# Nanobody variants against a bacterial HTH MarR-type domain-containing protein

The target is a bacterial HTH MarR-type domain-containing protein.

Target sequence: MTIHAQVPEGGEAGLMAPYLETLGLVERLHRLLLDVIKDEFERLGQLEINAVQALLLFNIGEAEVTAGELKSRGYYQGSNVSYNLKKLVEAGYMHHERCEVDRRSVRVRLTDKGIAVRQAVAALFGRHAEVMESKGLIGLSASREVNGHLRRLERFWTDQIRYIY

Starting nanobody, numbered sequentially rather than by an antibody scheme: QVQLVESGGGLVQAGGSLRLSCTASGRTSSIYMMAWFRQAPGKEREFLATVFWKVGATVYMDSVKGRFTISRDKGKNTVYLQMDSLKPEDTAVYYCTAASRGSKPMDYWGQGTQVTVSS

The predicted pose of the binder on its target:
């Protein structure tokens, strides 16, 4: 087996190894987050919805979200997202409303049942923040620095998605 | 198939305490959580706290955390809301609710009990 670990020269070319590590971390951290939510819901005895659905409830939040906003955020148009929204509506955690201003638009909001369960996710994340701070794992300054870099990556990937033809 | 009966509402002075009770009867085996909501005149209904029935785990809205405590007694099919340090803005009709597995919105609602906090 002959492997040359030579990284191409140049400032941006030297980023391949750490960039690949970042991609792996993004994937693994997302899967770990889902497992954490799954474990918590099993402890609560909440077996009606899975971690993807729970996170979707949390991300939609307390305000109404239009179908257009979900599409722009990637939450509505994906087949996996549409399926999970349908399941949440069927189980009574969410409902659709037709927008008065734009009749072709549908607004999505949580039911009272959805709000109660969303708060369980919020409480879990609140405990995570408390533990991370109290044990000195990731402090406020470090968290903001990480988020700054993640926002730059998000912008870069967004720019790679071309809409002009 | 499930009835919820609230009690314990009334008039109380600011800074005081009040304990609400809600007893479930009928076919209660499918209930997996019970919750308290309130609605003040002219305002939307507000979630306050829930208890997950099997484990007893609780979740609170930030606005009442530390002042309100939800608890349950499985043997009596009863959920409680202990309300301490009451303020005039806590004046509302308080509703006990229960959710069954597979239900759309909360399946069962009590009639509500009035809580009035005077200065």
């Amino acid at each position: 087996m002959t492997i040359h670990a030579q990284v191409p020269e140049g400032g941006e070319a030297g980023l391949m190894a750490p960039y690949l590590e970042t991609l792996g971390l993004v994937e693994r951290l997302h899967r770990l987050l889902l497992d954490v939510i799954k474990d918590e819901f099993e402890r609560l005895g909440q077996l009606e919805i899975n971690a993807v659905q729970a996170l979707l409830l949390f991300n939609i939040g307390e305000a109404e979200v239009t179908a257009g906003e979900l599409k722009s955020r990637g939450y509505y148009q994906g087949s996996n997202v549409s399926y999970n929204l349908k399941k949440l509506v069927e189980a009574g955690y969410m409902h659709h409303e037709r927008c008065e201003v734009d009749r072709r638009s549908v607004r999505v909001r949580l039911t009272d049942k959805g709000i109660a369960v969303r708060q369980a996710v919020a409480a879990l994340f609140g405990r995570h923040a408390e533990v991370m701070e109290s044990k000195g794992l990731i402090g406020l300054s470090a968290s903001r620095e990480v988020n700054g870099h993640l926002r730059r990556l998000e912008r870069f990937w967004t720019d790679q998605i071309r809409y002009i033809y | 198939q499930v009835q919820l009966v609230e009690s314990g509402g009334g008039l109380v002075q600011a800074g005081g305490s009040l304990r609400l009770s809600c007893t479930a009867s009928g076919r209660t085996s499918s209930i997996y959580m019970m919750a308290w909501f309130r609605q003040a005149p002219g305002k939307e209904r507000e979630f306050l706290a829930t208890v997950f029935w099997k484990v007893g785990a609780t979740v609170y809205m930030d606005s009442v955390k530390g002042r309100f405590t939800i608890s349950r007694d499985k043997g009596k099919n009863t959920v409680y809301l202990q309300m301490d340090s009451l303020k005039p803005e806590d004046t509302a009709v308080y509703y006990c609710t229960a959710a069954s597995r597979g239900s759309k919105p909360m399946d069962y609602w009590g009639q509500g009990t009035q809580v009035t906090v005077s200065s």

All structures and binding changes here come from a model's predictions of the interface, not from measurements.

## Thr58 to Ala and Lys104 to Ser

With Thr58 to Ala in CDR2 and Lys104 to Ser in CDR3, computed binding goes up sharply. The model cannot place the starting nanobody reliably, but it docks this variant. Ala58 makes no consistent contact and Ser104 only grazes target Gly92, so new contacts hardly explain the gain. Removing a positive charge from a loop that settles near target Lys113 may help, though neither substitution is tested alone. Both carry forward in the current lead.

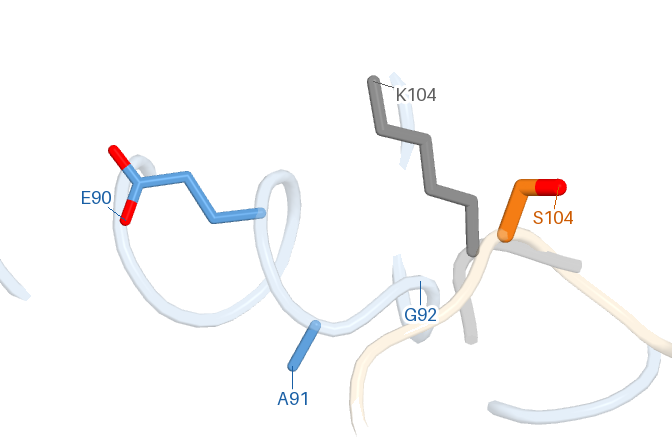
Lys104 to Ser near target Glu90, Ala91 and Gly92, with the old side chain gray, the new one orange and target residues blue. Here and below, any dashes link polar atoms that lie close in one sampled model; the text goes by what most predictions agree on, which may be fewer bonds.

## Val55 to Ile and Val59 to Gly

Changing Val55 to Ile and Val59 to Gly makes the nanobody far less likely to bind, by the model. In the current lead, these CDR2 valines rest on target helices, Val55 against Leu44 and Val59 against Gln119 and Ala120. The variant has no reliable placement. Glycine gives up side-chain packing and isoleucine might crowd Leu44, so either could be responsible.

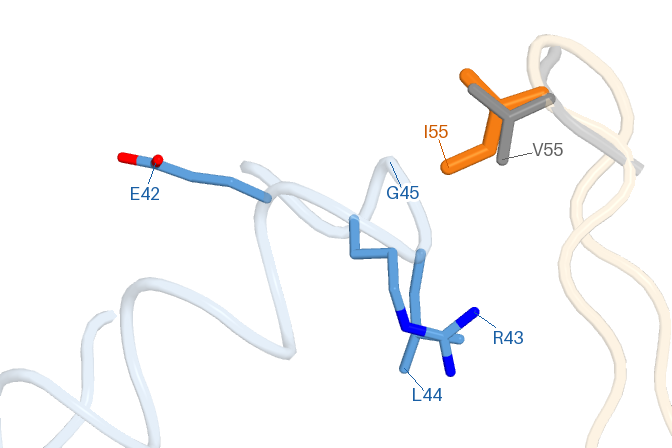
Val55 to Ile, overlaid on the current lead's pose, with target Glu42, Arg43, Leu44 and Gly45.

## Met33 to Thr and Val59 to Tyr

Met33 to Thr, paired with Val59 to Tyr, sends computed binding steeply down. Met33 in CDR1 lies against target Val117 in the current lead, whereas this variant cannot be docked with confidence. Threonine may be too short to reach that valine, and tyrosine's share of the loss is unclear.

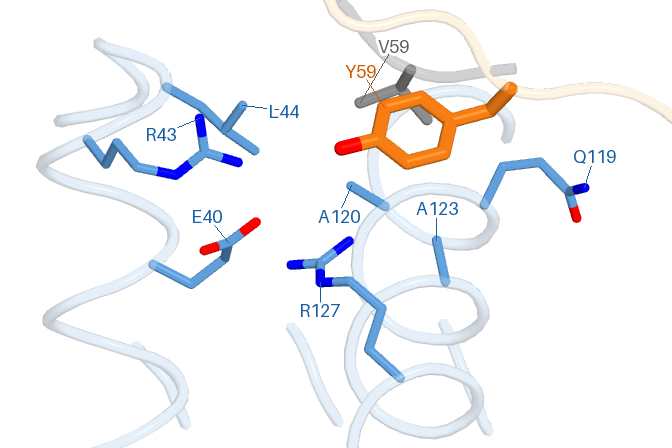
Val59 to Tyr among target residues including Leu44, Gln119, Ala120 and Ala123.

## Tyr32 to Phe and Ser103 to Phe

Computed binding goes down with Tyr32 to Phe in CDR1 and Ser103 to Phe in CDR3. Tyr32 hydrogen bonds to target Gln46 and the backbone of Gly45 and Leu47, and packs against Gln46 and Glu48. Phe32 lacks the hydroxyl and leans on target Lys113 instead, while Phe103, like the serine, only skims the surface. Elsewhere, binder Phe52 gains target Ala120 and binder Ala57 loses target Leu44, suggesting a shifted fit.

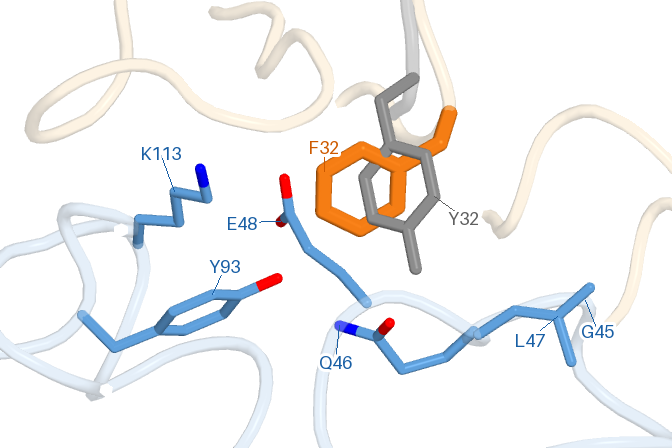
Tyr32 to Phe beside target Gly45 through Glu48, Tyr93 and Lys113.

## Met106 to Arg

By the model, Met106 to Arg alone leaves the nanobody much less likely to bind. This CDR3 methionine packs against target Asp112 and Lys113, and with arginine no convincing complex forms. A salt bridge to Asp112 looks plausible on paper, but the site probably suits a flexible, neutral chain better than a positive charge beside Lys113.

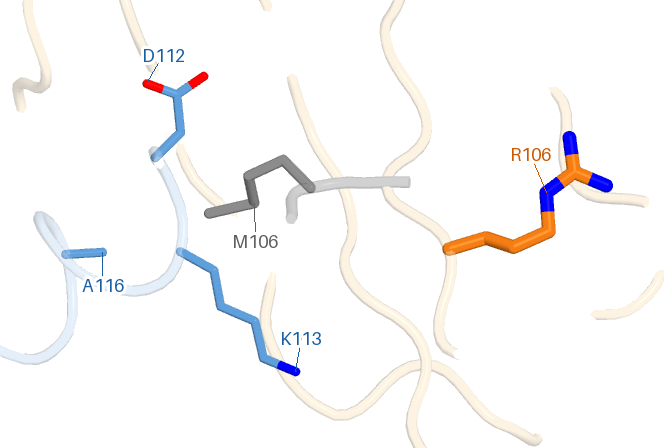
Met106 to Arg, overlaid on the current lead's pose, with target Asp112, Lys113 and Ala116.

## Pro105 to Gly and Met106 to Tyr

Combining Pro105 to Gly with Met106 to Tyr in CDR3 lowers computed binding. Proline's packing against target Thr111 gives way to glancing contact with Gly92 and Lys113. Tyr106 still lies on target Asp112 and Lys113, but binder Met33, Phe47 and Ala99 lose their packing with target Val117, Gln119 and Lys113, respectively. The bulkier ring may prop the surfaces apart, though its effect is not isolated.

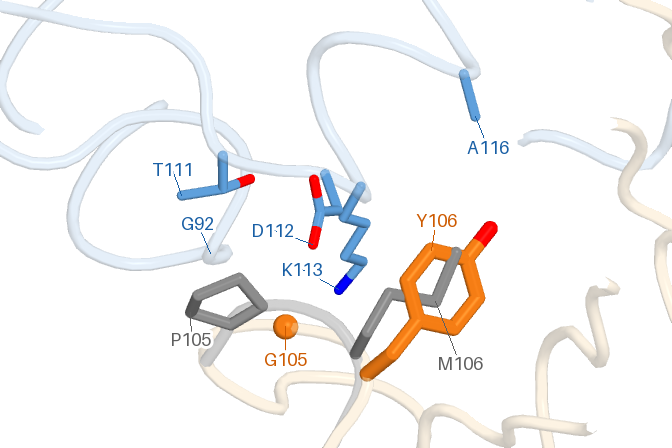
Pro105 to Gly and Met106 to Tyr near target Gly92, Thr111, Asp112 and Lys113.

## Met33 to Thr

On its own, Met33 to Thr causes a large drop in computed binding. The methionine that reaches target Val117 is gone, and the model finds no dependable pose. This substitution is therefore enough to account for the earlier loss alongside Tyr59, probably because a short, polar side chain cannot replace that hydrophobic contact.

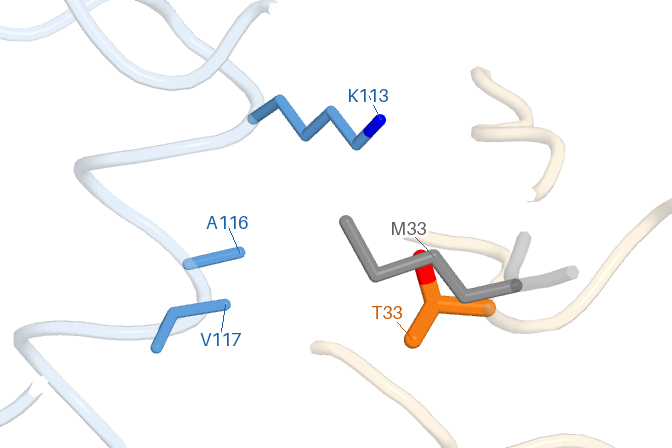
Met33 to Thr facing target Lys113, Ala116 and Val117.

## Tyr32 to Val and Val59 to Tyr

The variant with Tyr32 to Val and Val59 to Tyr is less likely to bind, by the model. Val32 loses the tyrosine's hydrogen bonds and just brushes target Gly45 and Gln46. Tyr59 keeps target Gln119 and Ala120 and adds Leu44 and Ala123.

Around them, binder Met33 gains target Ala116, and binder Phe52 trades target Gln46 for Ala120. Binder Ala57 comes off target Leu44, and binder Tyr60 loses its backbone hydrogen bond to target Gln119. The larger ring's extra packing may come at its neighbours' expense.

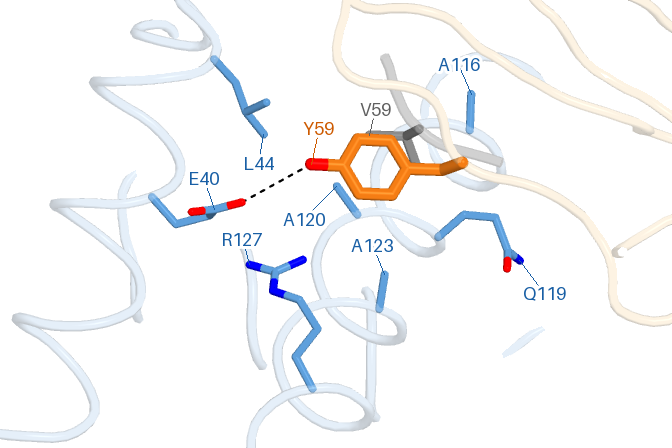
Val59 to Tyr with target residues including Leu44, Ala116, Gln119, Ala120 and Ala123.

## Met33 to Val

Met33 to Val takes computed binding far down. Where methionine packs against target Val117, valine leaves the model without a trustworthy complex. Since nonpolar valine fares like threonine, short reach or branching near the backbone is a likelier problem than polarity.

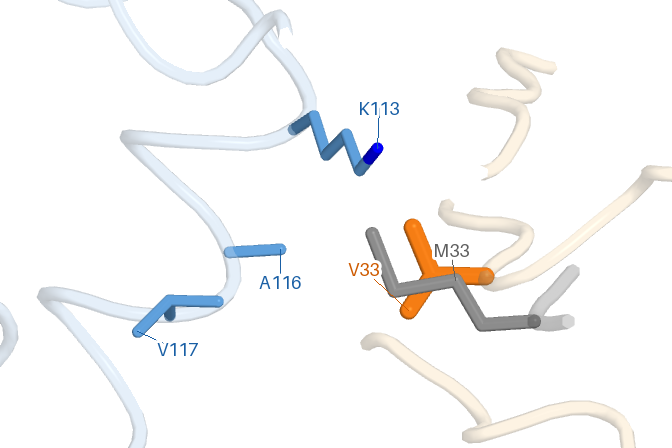
Met33 to Val facing target Lys113, Ala116 and Val117.

## Arg101 to Lys and Met106 to Tyr

With Arg101 to Lys and Met106 to Tyr, the model finds binding much less likely. In the current lead's CDR3, Arg101 rests on target Glu48 and Met106 on target Asp112 and Lys113. The variant's placement is uncertain. Lysine keeps the charge but lacks arginine's flat end group, which may compound a poor fit at 106.

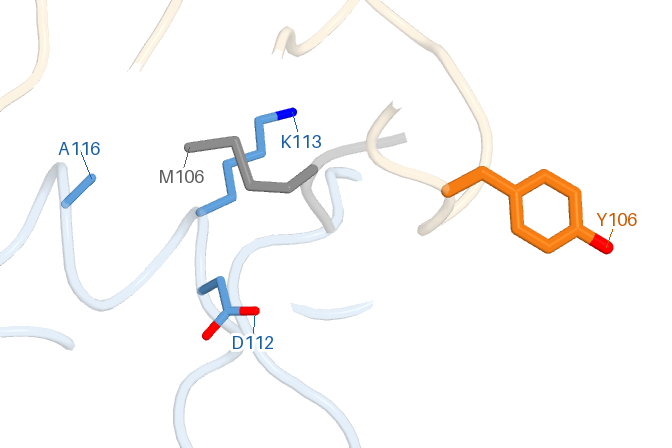
Met106 to Tyr, overlaid on the current lead's pose, with target Asp112, Lys113 and Ala116.

## Tyr32 to Val and Met106 to Asn

Computed binding falls heavily for Tyr32 to Val plus Met106 to Asn. No reliable pose remains to inspect. Valine cannot reproduce tyrosine's hydrogen bonds around target Gln46, and short, polar asparagine is probably a poor replacement for methionine against target Asp112 and Lys113. This pair does not separate the effects.

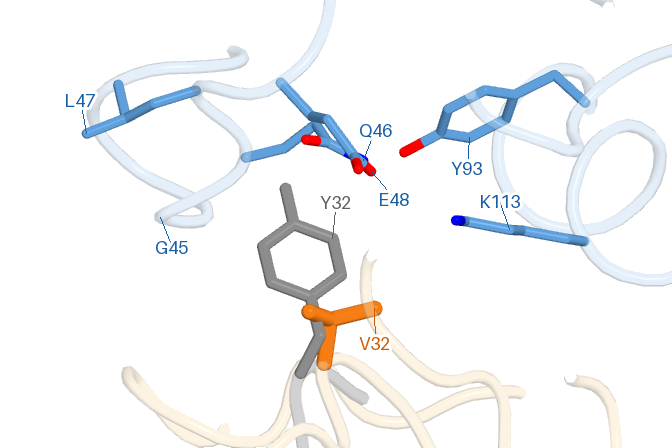
Tyr32 to Val near target Gly45 through Glu48, Tyr93 and Lys113.

## Tyr32 to Val and Pro105 to Gly

Together, Tyr32 to Val and Pro105 to Gly make the nanobody more likely to bind, by the model. Val32 has no lasting target contact, and Gly105 swaps packing on target Thr111 for light contact with Gly92, Thr111 and Lys113. These contacts do not explain the gain, although glycine may let CDR3 settle differently.

Tyr32's hydrogen bonds are evidently dispensable here, which hints that the partner substitutions drive the earlier losses with Val32 or Gly105. This variant becomes the current lead.

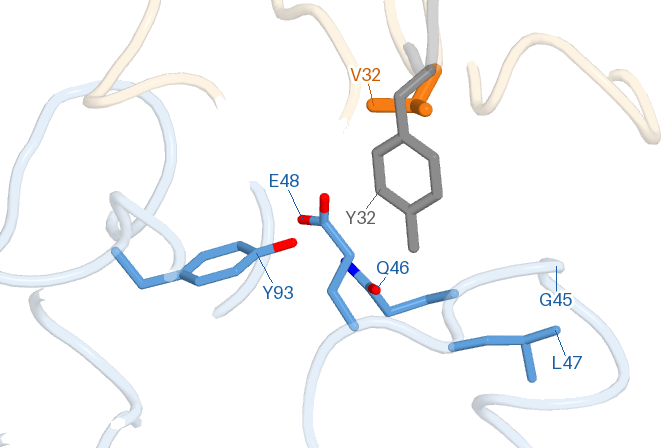
Tyr32 to Val beside target Gly45 through Glu48 and Tyr93.

## Ala57 to Phe and Ser103 to Asn

Ala57 to Phe with Ser103 to Asn brings computed binding down sharply. In the current lead, Ala57 in CDR2 grazes target Arg43 and Leu44, while Ser103 makes backbone and side-chain hydrogen bonds with target Lys113. The variant does not dock convincingly. Phenylalanine may be too large, or asparagine may spoil the hydrogen-bond geometry.

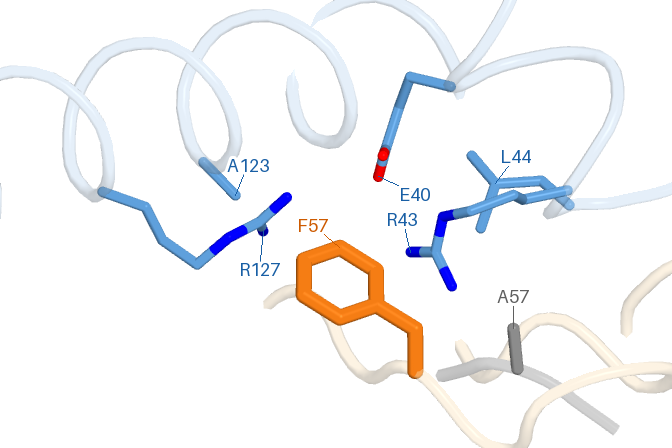
Ala57 to Phe near target Glu40, Arg43, Leu44, Ala123 and Arg127.

## Met33 to Trp and Gly102 to Tyr

A nanobody carrying Met33 to Trp and Gly102 to Tyr is far less likely to bind, by the model. Met33 touches the target only lightly in the current lead, and Trp33 packs more fully against target Lys113, Ala116 and Val117. However, binder Thr50 and Phe52 lose their packing with Ala116 and Val117, respectively. In CDR3, Tyr102 forfeits glycine's backbone hydrogen bond to target Glu48 and gains no stable contact. Crowding at 33 and a changed loop shape could both contribute.

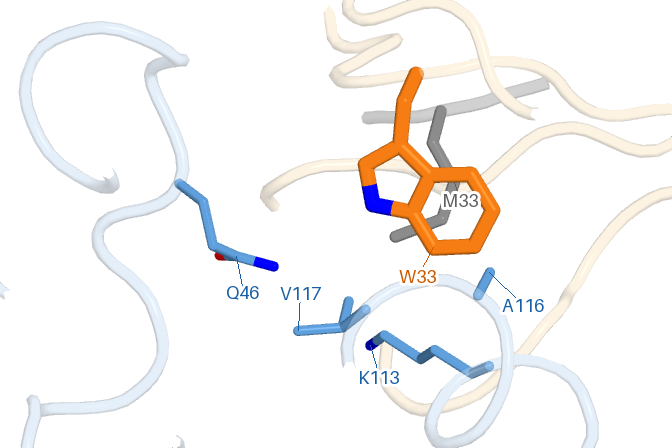
Met33 to Trp with target Gln46, Lys113, Ala116 and Val117.

## Gly105 to Asp

Changing Gly105 to Asp raises computed binding. Where glycine only brushes the surface, aspartate packs against target Thr111 and hydrogen bonds to the backbone of Asp112 and Lys113. These residues begin a helix, where exposed backbone NH groups commonly welcome a carboxylate. That benefit apparently outweighs the nearby negative charge of target Asp112, and the substitution is kept.

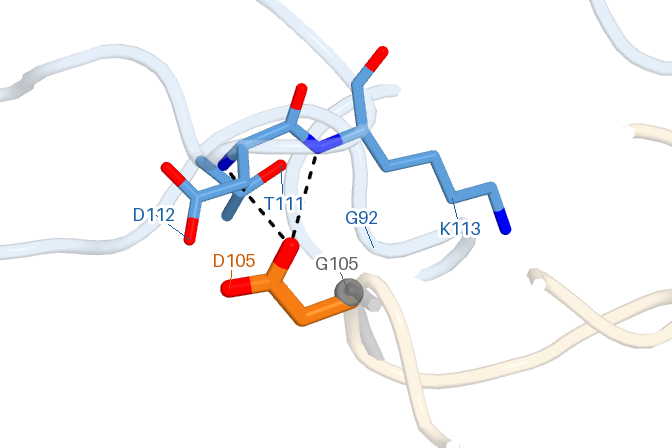
Gly105 to Asp beside target Gly92, Thr111, Asp112 and Lys113.

## The best design and what the target wants

The best design carries Tyr32 to Val, Thr58 to Ala, Lys104 to Ser and Pro105 to Asp. By the model, it is far more likely to bind than the start, with moderate confidence in its interface.

Final sequence: QVQLVESGGGLVQAGGSLRLSCTASGRTSSIVMMAWFRQAPGKEREFLATVFWKVGAAVYMDSVKGRFTISRDKGKNTVYLQMDSLKPEDTAVYYCTAASRGSSDMDYWGQGTQVTVSS

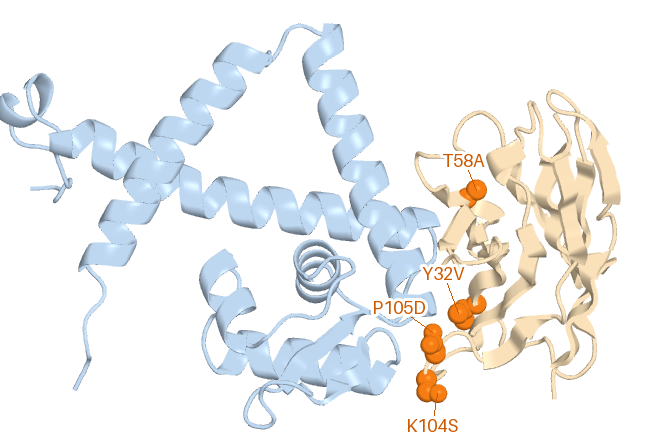
The final complex, with the target pale blue, the nanobody pale orange and side chains that differ from the start as orange spheres.

The predictions favor a binder that covers the target helix from Asp112 to Ala120. Binder Met33 packs against Lys113 and Val117, Met106 against Asp112 and Lys113, Thr50 against Ala116, and Val59 against Gln119 and Ala120. Nearby, binder Phe52 and Val55 cover target Leu44.

The nanobody framework also contributes. Phe37 and Trp109 flank target Asp112, Arg45 forms a salt bridge with it, and Phe47, Met61 and the Tyr60 backbone engage target Gln119.

In CDR3, the predictions favor small hydrogen-bonding residues: Gly102 at target Glu48, Ser103 at target Lys113, and Asp105 at the start of the helix. Binder positions 33 and 106 do best with long, flexible, neutral methionine. The model argues against short, branched side chains at 33 and arginine at 106. Less directly, it also argues against new aromatic rings, since every variant introducing one fares worse, though always alongside a second substitution.